# Side-chain replacements in a nanobody against a DUF4440 protein

The nanobody covers a largely hydrophobic surface of a DUF4440 domain-containing protein from Mycobacteriales. The site comprises a nonpolar hollow, an adjoining strand, and the short helix and tail that end the chain. Every structure described here, like every gain, loss or absence of change, comes from computation rather than measurement.

Target sequence: MNTELMALLDEKAIVDVTIRYATALDTKDWQRLRECFTPDAVARYGVIADCTGVDAIIEQVSDGMDYLAQTQHILTNHVVLLDGDSATCVCYLQAQHLRDNAKPSWNFILAGQYSDSLVRTGDGWRISERSLELWWTAGDPAVIARD

Starting nanobody: QVQLVESGGGLVQAGGSLRLSCAASGNISGFYIVGWYRQTPGSQRELVATILGIDNKIAGNTNYVDSVKGRFTISGDNAKNTVYLQMSSLKPEDTAVYYCNLRLFLGFGRSPENYWGQGTQVTVSS

Modelled complex:
């Protein structure tokens, strides 16, 4: 297998990690979400939270999302840079949040960019660092609050 | 902690204009809504207008109660950390104490923090 084909397979695998992250969130599959990260991963969600370690990431996300009726995280515009057993991946995020499926007009959108550092592990590529840069929001932030 | 200082209230003739200011102090990090509310004696505090912000950026998403649409404009000045309510074509029914509110959303699943100003009286004479 030549070096160019191996690089394409790695790029696909890295993009697939980000997609698994999005689908794990939207199906509330926290075990699958954990598999996207290294155990000591750092996630900087900006205004939302900073998390150190995969346990903190899962706790933050599950506590913040379990009560929402629906979410949809759309990731696009991936740019992957490979460097041996390390990589970076930048992509766009638009994430919809609904509190109540019967009231879809009551919603909150986060939009911005993920910047990821990834490492090759024995179980495949995993995110070791993630930053979210928010560009805009729309709708009602009360959707993501709990009284 | 966030503190809100309101100014710009007063007495004005019907048809006139006033600009209310709400200056915020302290560290504002998160999603937030700045709102103007008003209250007459014997009534509940009513929403007038809101503007959405994130961190140091007032985002420009605005909402107005129907009775003030086309007459009032809410806006922000990021450099001064200040939100304005420009009131035009004032009517006697706009007479009220106007309050600035900041609702700060600190993260998913957390209760928002609420900060209120002291209120400023607007009186519109006929």
């Amino acid at each position: 297998m030549n070096t160019e084909l191996m690089a394409l397979l790695d790029e696909k695998a890295i993009v697939d990690v980000t997609i698994r992250y999005a689908t794990a969130l939207d199906t509330k599959d926290w075990q699958r979400l954990r598999e996207c990260f290294t155990p000591d991963a750092v996630a900087r969600y900006g205004v939302i939270a900073d998390c150190t370690g995969v346990d903190a990431i899962i706790e933050q996300v599950s506590d913040g999302m379990d009560y929402l009726a629906q979410t949809q995280h759309i990731l696009t515009n991936h740019v992957v840079l490979l460097d041996g057993d390390s990589a970076t991946c930048v992509c766009y995020l638009q994430a919809q949040h609904l509190r109540d499926n019967a009231k879809p007009s009551w919603n909150f959108i986060l939009a911005g960019q993920y910047s990821d550092s990834l490492v090759r592990t024995g179980d495949g590529w995993r995110i070791s660092e993630r930053s979210l840069e928010l560009w805009w929001t729309a709708g009602d932030p009360a959707v993501i609050a709990r009284d | 902690q966030v503190q809100l200082v309101e100014s710009g209230g007063g007495l004005v003739q019907a048809g006139g204009s006033l600009r209310l200011s709400c200056a915020a102090s302290g560290n504002i990090s998160g999603f937030y809504i700045v709102g103007w509310y008003r209250q007459t004696p014997g009534s509940q505090r009513e929403l007038v207008a809101t503007i959405l912000g994130i961190d140091n950026k007032i985002a420009g998403n605005t909402n107005y109660v129907d009775s003030v649409k086309g007459r009032f404009t809410i806006s922000g000045d990021n450099a001064k950390n200040t939100v304005y309510l420009q009131m035009s074509s004032l009517k006697p029914e706009d007479t009220a104490v106007y309050y600035c509110n900041l609702r700060l959303f600190l993260g998913f699943g957390r209760s928002p923090e609420n900060y209120w100003g002291q209120g400023t009286q607007v009186t519109v004479s006929s």

Residues are numbered sequentially along each chain, not by an antibody scheme. Initially, the binder's Phe31 in CDR1 and Phe108 in CDR3 both meet target Ile48, Leu110 and Ile144, while CDR2 lies against target Val47, Leu134 and Pro141. Each variant makes one replacement in the best design so far and is compared with it; only improvements are carried forward.

## Asp55Leu

Leucine replaces CDR2 Asp55, which grazes target Val47. The variant underperforms in silico. It cannot be placed reliably on the target, so contacts do not explain the loss.

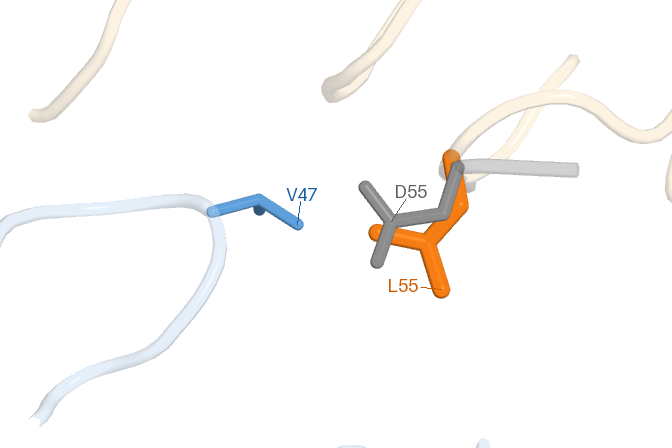
Asp55Leu beside target Val47, with the old side chain gray, the new one orange and target residues blue. In every panel, a dashed line is a polar contact in that particular model; only those that persist from model to model count as bonds in the text.

## Gly109Ile

CDR3 Gly109, whose backbone hydrogen-bonds to target Tyr67 and the backbone of Ile144, becomes isoleucine. This variant is predicted to bind worse. No dependable binding mode emerges, perhaps because a branched side chain crowds the close approach that glycine allows.

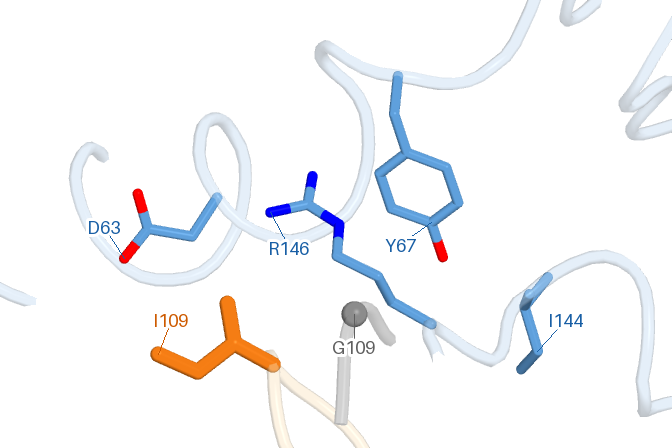
Gly109Ile laid onto the earlier pose, with target Asp63, Tyr67, Ile144 and Arg146.

## Arg110Ser

Serine replaces CDR3 Arg110, which shares a main-chain hydrogen bond with target Arg146. Predicted binding is essentially unchanged, and arginine stays. Ser110 only brushes target Ile144, Ala145 and Arg146, suggesting that the long, charged side chain contributes little.

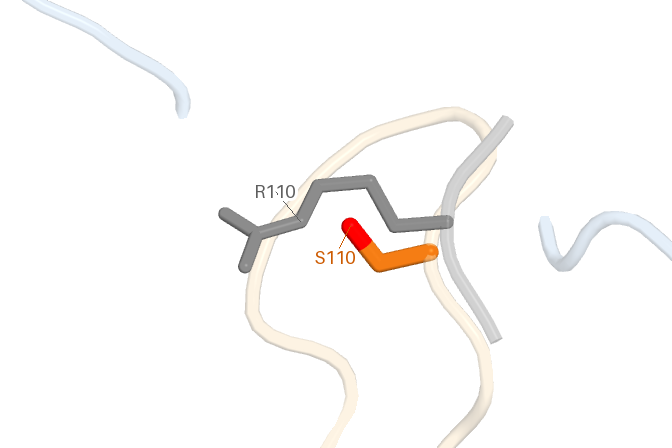
Arg110Ser, with no target residue near enough to draw.

## Phe108Leu

The binder's Phe108, nestled among target Ile48, Gly64, Met65, Leu68, His97, Leu110 and Ile144, becomes leucine. The modelled interface deteriorates, and the nanobody's placement becomes uncertain. Leucine is still hydrophobic, but probably fills the hollow less well than a broad ring.

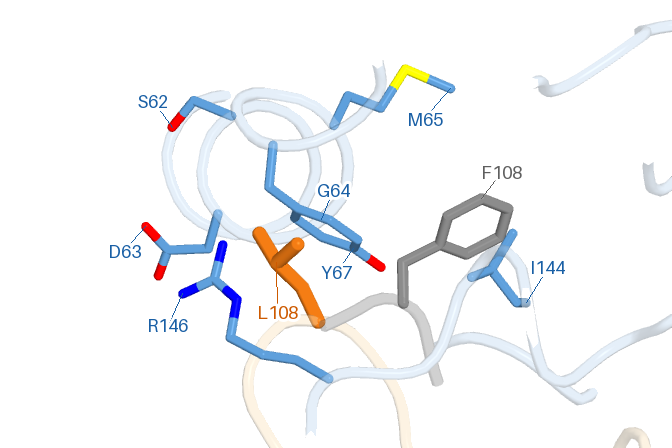
Phe108Leu superimposed on the earlier pose, near target residues including Gly64, Met65, Tyr67 and Ile144.

## Gly30Met

Methionine replaces CDR1 Gly30, which lightly contacts target Val47. The change is expected to reduce affinity. Without a trustworthy complex the cause is unclear, though the loop may need glycine's small size or flexibility.

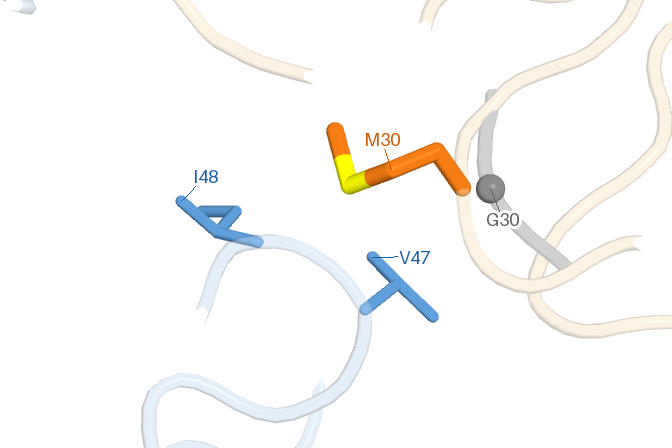
Gly30Met beside target Val47 and Ile48.

## Leu106Pro

CDR3 Leu106, in marginal contact with target Val47 and Ile48, becomes proline. The variant outperforms the starting design in silico and is carried forward. Pro106 merely skims target Val47, while binder Ile54 gains contact with target Thr137. Because proline restricts backbone rotation, it may hold CDR3 in a suitable shape.

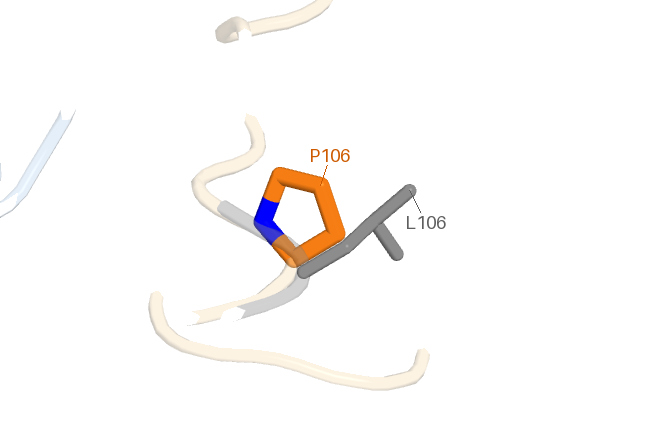
Leu106Pro, with no target residue within drawing distance.

## Phe108His

In the Pro106 design, histidine replaces binder Phe108, which rests against target Ile48, Gly64, Met65, His97, Leu110 and Ile144. The variant is predicted to bind far worse and has no reliable placement. Histidine's smaller, polar ring probably suits these nonpolar surroundings poorly, despite being aromatic.

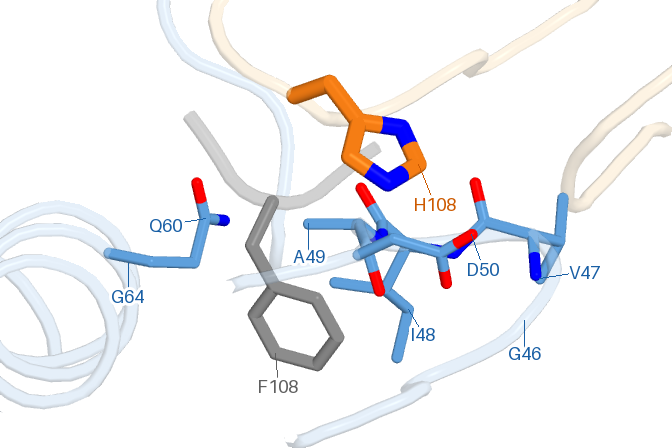
Phe108His laid onto the earlier pose, near target residues including Val47, Ile48, Asp50 and Gly64.

## Ser29Gln

CDR1 Ser29, just within reach of target Val47, becomes glutamine. The two designs perform alike in silico, so serine remains. Gln29 finds no lasting partner, consistent with a peripheral position, and binder Leu52 loses contact with target Pro141 at no evident cost.

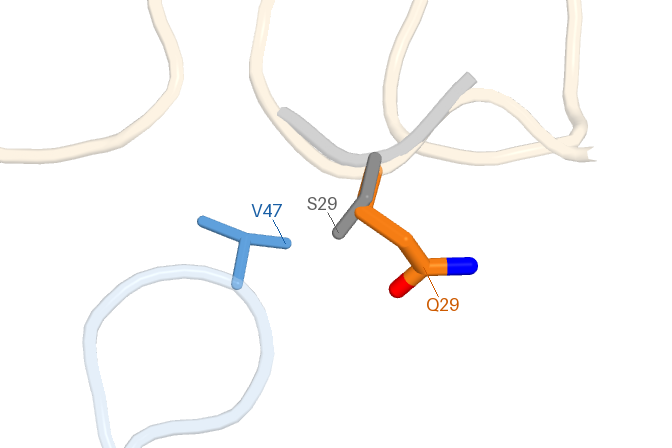
Ser29Gln near target Val47.

## Leu52Asn

Asparagine replaces CDR2 Leu52, which lies against target Ala138 and Pro141. The modelled interface improves, and Asn52 joins Pro106 in the best design so far. The new residue hydrogen-bonds to the backbone of target Gly139. Satisfying this polar group appears more valuable than leucine's nonpolar contact.

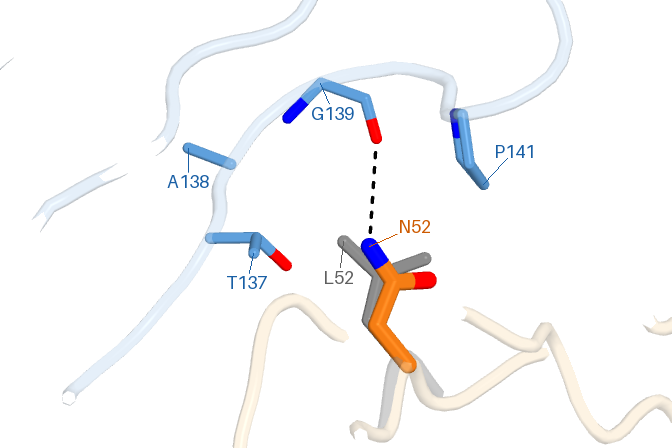
Leu52Asn with target Thr137, Ala138, Gly139 and Pro141.

## Phe108Asn

Binder Phe108, still surrounded by target Ile48, Gly64, Met65, His97, Leu110 and Ile144, becomes asparagine. The variant underperforms in silico. The nanobody sits differently, with Asn108 only grazing target Asp50; a small amide presumably cannot anchor the loop in the hollow.

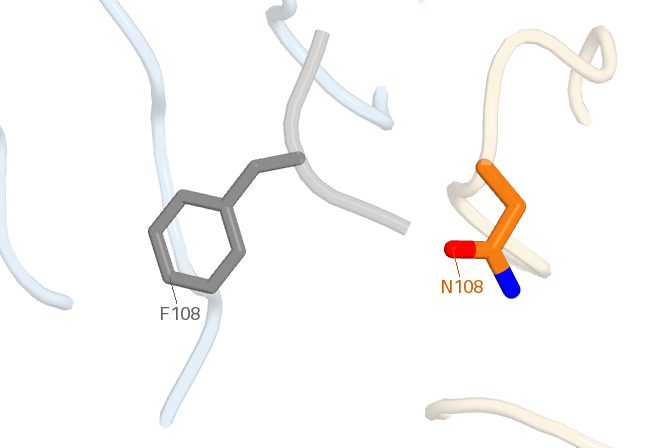
Phe108Asn, with the old binder laid onto the new pose and no target residue close enough to show.

## Ile54Phe

Phenylalanine replaces CDR2 Ile54, which now contacts target Val47, Leu134, Trp136 and Thr137. This replacement is expected to enhance affinity and is retained. Phe54 gives up Val47 but lies along the target strand from Leu134 to Thr137, including Trp135. Its flat ring plausibly covers that strand more fully.

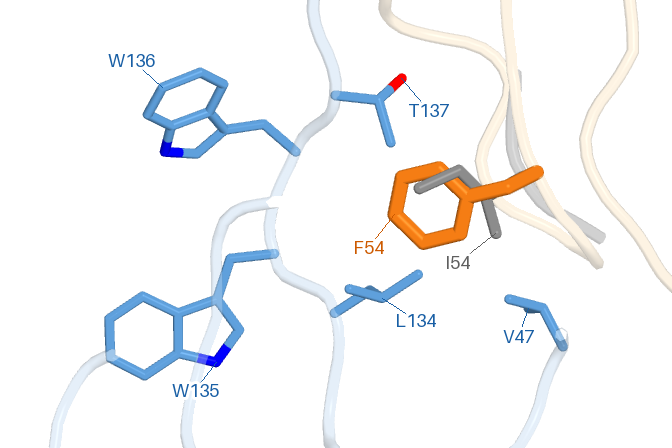
Ile54Phe with target Val47 and Leu134 through Thr137.

## Arg103Tyr

CDR3 Arg103, which scarcely meets target Ala142, becomes tyrosine. The modelled interface deteriorates sharply. Tyr103 hydrogen-bonds to the backbone of target Ile144 and leans on Ile144 and Ala145, but the nanobody adopts a different pose. These local gains apparently fail to compensate for the rearrangement.

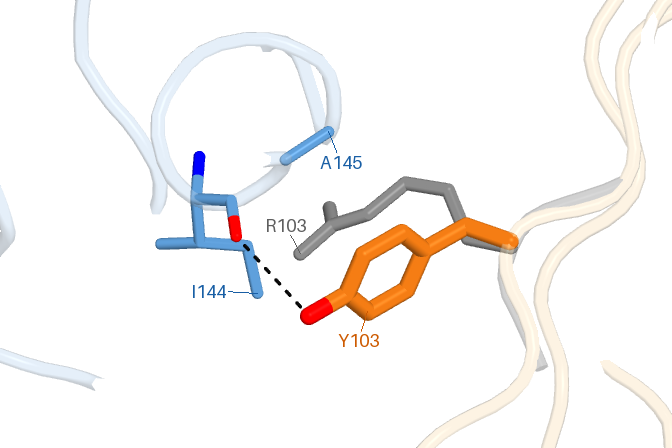
Arg103Tyr beside target Ile144 and Ala145, with the old binder laid onto the new pose.

## Arg110Lys

Lysine replaces binder Arg110, whose backbone pairs with that of target Arg146. Expected affinity stays about level, and the replacement is not kept. Lys110 preserves the hydrogen bond; as with serine, side-chain identity seems to matter little.

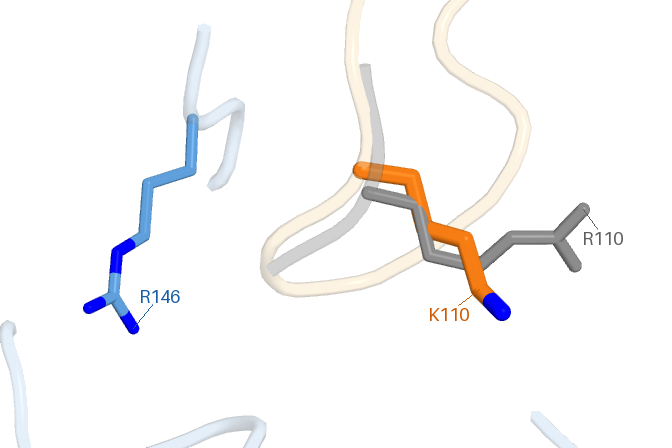
Arg110Lys next to target Arg146.

## Asn52Leu

Binder Asn52, hydrogen-bonded to the backbone of target Gly139, reverts to leucine. The variant is predicted to bind worse. Leu52 lacks that bond and only brushes target Thr137, Gly139 and Pro141, while binder Phe108 loses contact with target Leu68. The reversal supports the hydrogen bond's inferred value, now with Phe54 present.

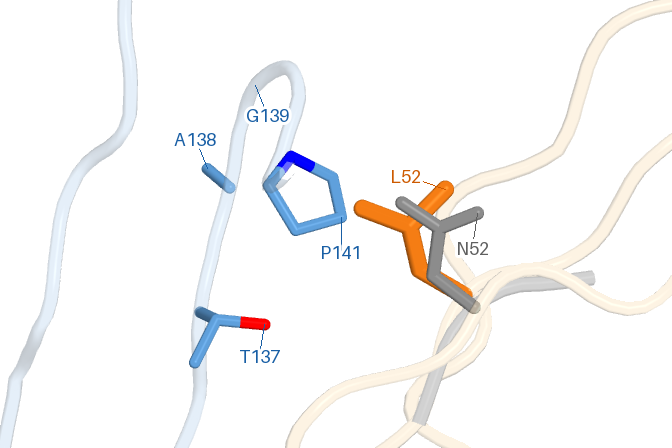
Asn52Leu with target Thr137, Ala138, Gly139 and Pro141.

## Ser111Arg

Arginine replaces CDR3 Ser111, which hydrogen-bonds to the backbone of target Arg146. The effect is neutral in silico, so serine is kept. Arg111 bonds to the same residue through its main chain, which probably makes the side chain secondary.

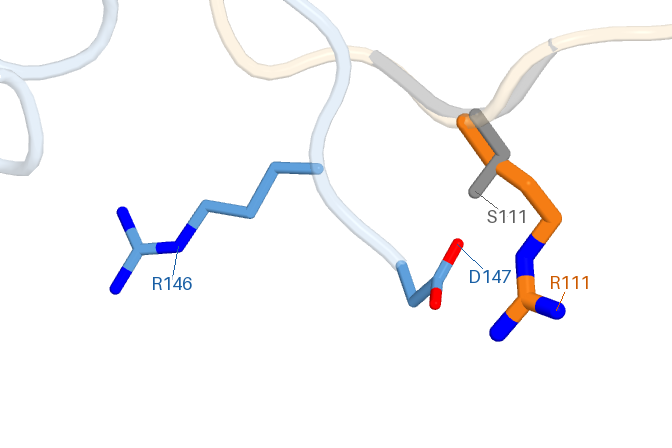
Ser111Arg beside target Arg146 and Asp147.

## Phe31Trp

Binder Phe31, which contacts the target's Val47, Ile48, Phe108, Leu110, Leu134, Thr137 and Ile144, becomes tryptophan. The replacement is expected to reduce affinity. Trp31 keeps those partners, reaches target Pro141 and hydrogen-bonds to Thr137, but binder Phe54 loses target Trp135, Trp136 and Thr137. The larger ring seems to gain its contacts at that neighbour's expense.

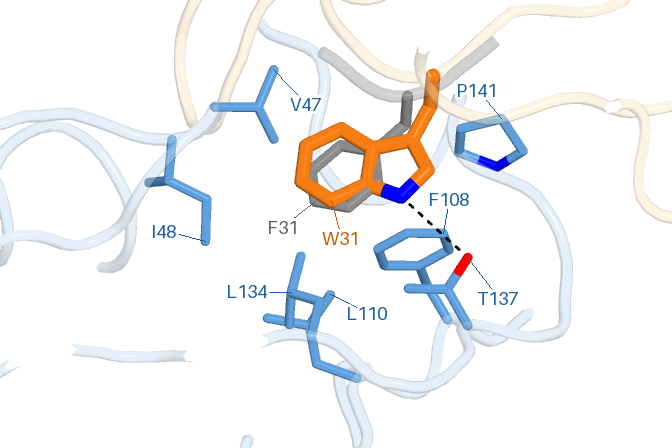
Phe31Trp among target Val47, Ile48, Phe108, Leu110, Leu134, Thr137 and Pro141.

## Phe105Leu

Leucine replaces CDR3 Phe105, which covers target Pro141, Ala142 and Ala145. The variant underperforms badly in silico, with no convincing bound arrangement. These small target side chains likely offer a shallow surface that a ring spans better than leucine.

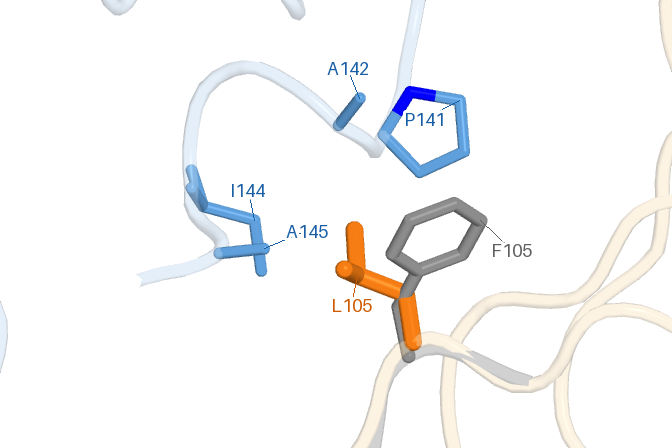
Phe105Leu laid onto the earlier pose, with target Pro141, Ala142, Ile144 and Ala145.

## Ser29Asn

Binder Ser29, still at the fringe of target Val47, becomes asparagine. Predicted binding hardly changes, and serine stays. Like glutamine, Asn29 makes no persistent target contact, which may explain the tolerance.

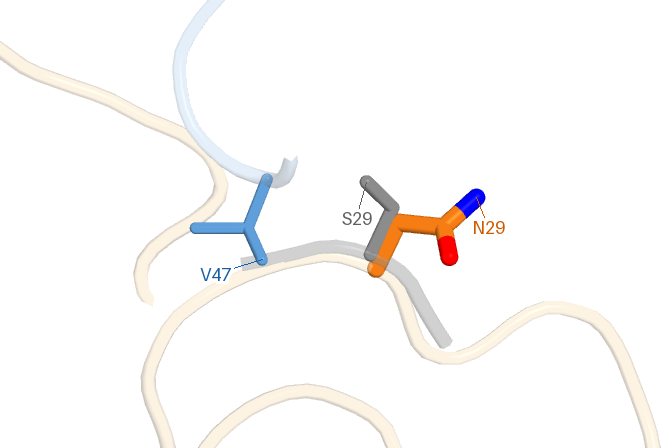
Ser29Asn near target Val47.

## Leu52Asn, Ile54Phe and Leu106Pro together

The best design overall carries these three replacements. It is predicted to bind far better than the starting nanobody, and its interface is modelled with confidence.

Final nanobody: QVQLVESGGGLVQAGGSLRLSCAASGNISGFYIVGWYRQTPGSQRELVATINGFDNKIAGNTNYVDSVKGRFTISGDNAKNTVYLQMSSLKPEDTAVYYCNLRLFPGFGRSPENYWGQGTQVTVSS

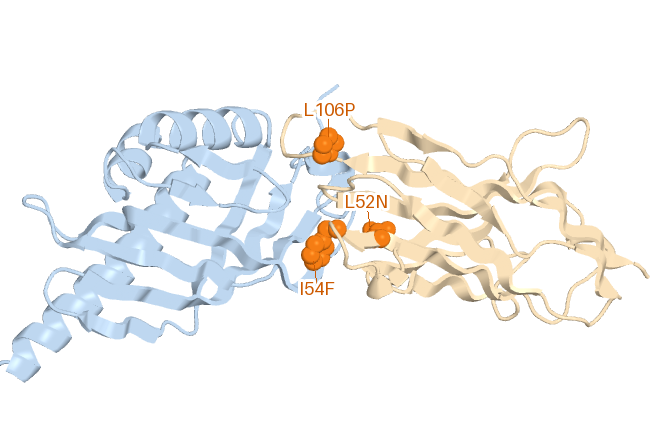
The final complex, with the target pale blue, the binder pale orange and the side chains from Leu52Asn, Ile54Phe and Leu106Pro as orange spheres.

Against this target, the predictions favor a binder built around phenylalanines: Phe108 in the hollow, Phe31 beside it, Phe105 over the short helix and Phe54 along the strand. They also favor hydrogen bonds to the target's backbone, from binder Asn52 to Gly139 and from binder residues 109 to 111 to Ile144 and Arg146. Proline is preferred to leucine at binder position 106, possibly for loop shape. In the final model, binder Ile33, Asp55 and Pro112 rest on target Pro141, Val47 and Ala145 respectively, and binder Lys57 hydrogen-bonds to the backbone of target Trp135.

Binder positions 29, 110 and 111 tolerate the polar replacements tried, without predicted gain. The predictions argue against smaller or polar residues at 108, leucine at 52, 55 or 105, and bulky side chains in place of Gly30 or Gly109. They also disfavor tryptophan at 31 and tyrosine at 103, where added local contacts come with a disturbed fit elsewhere.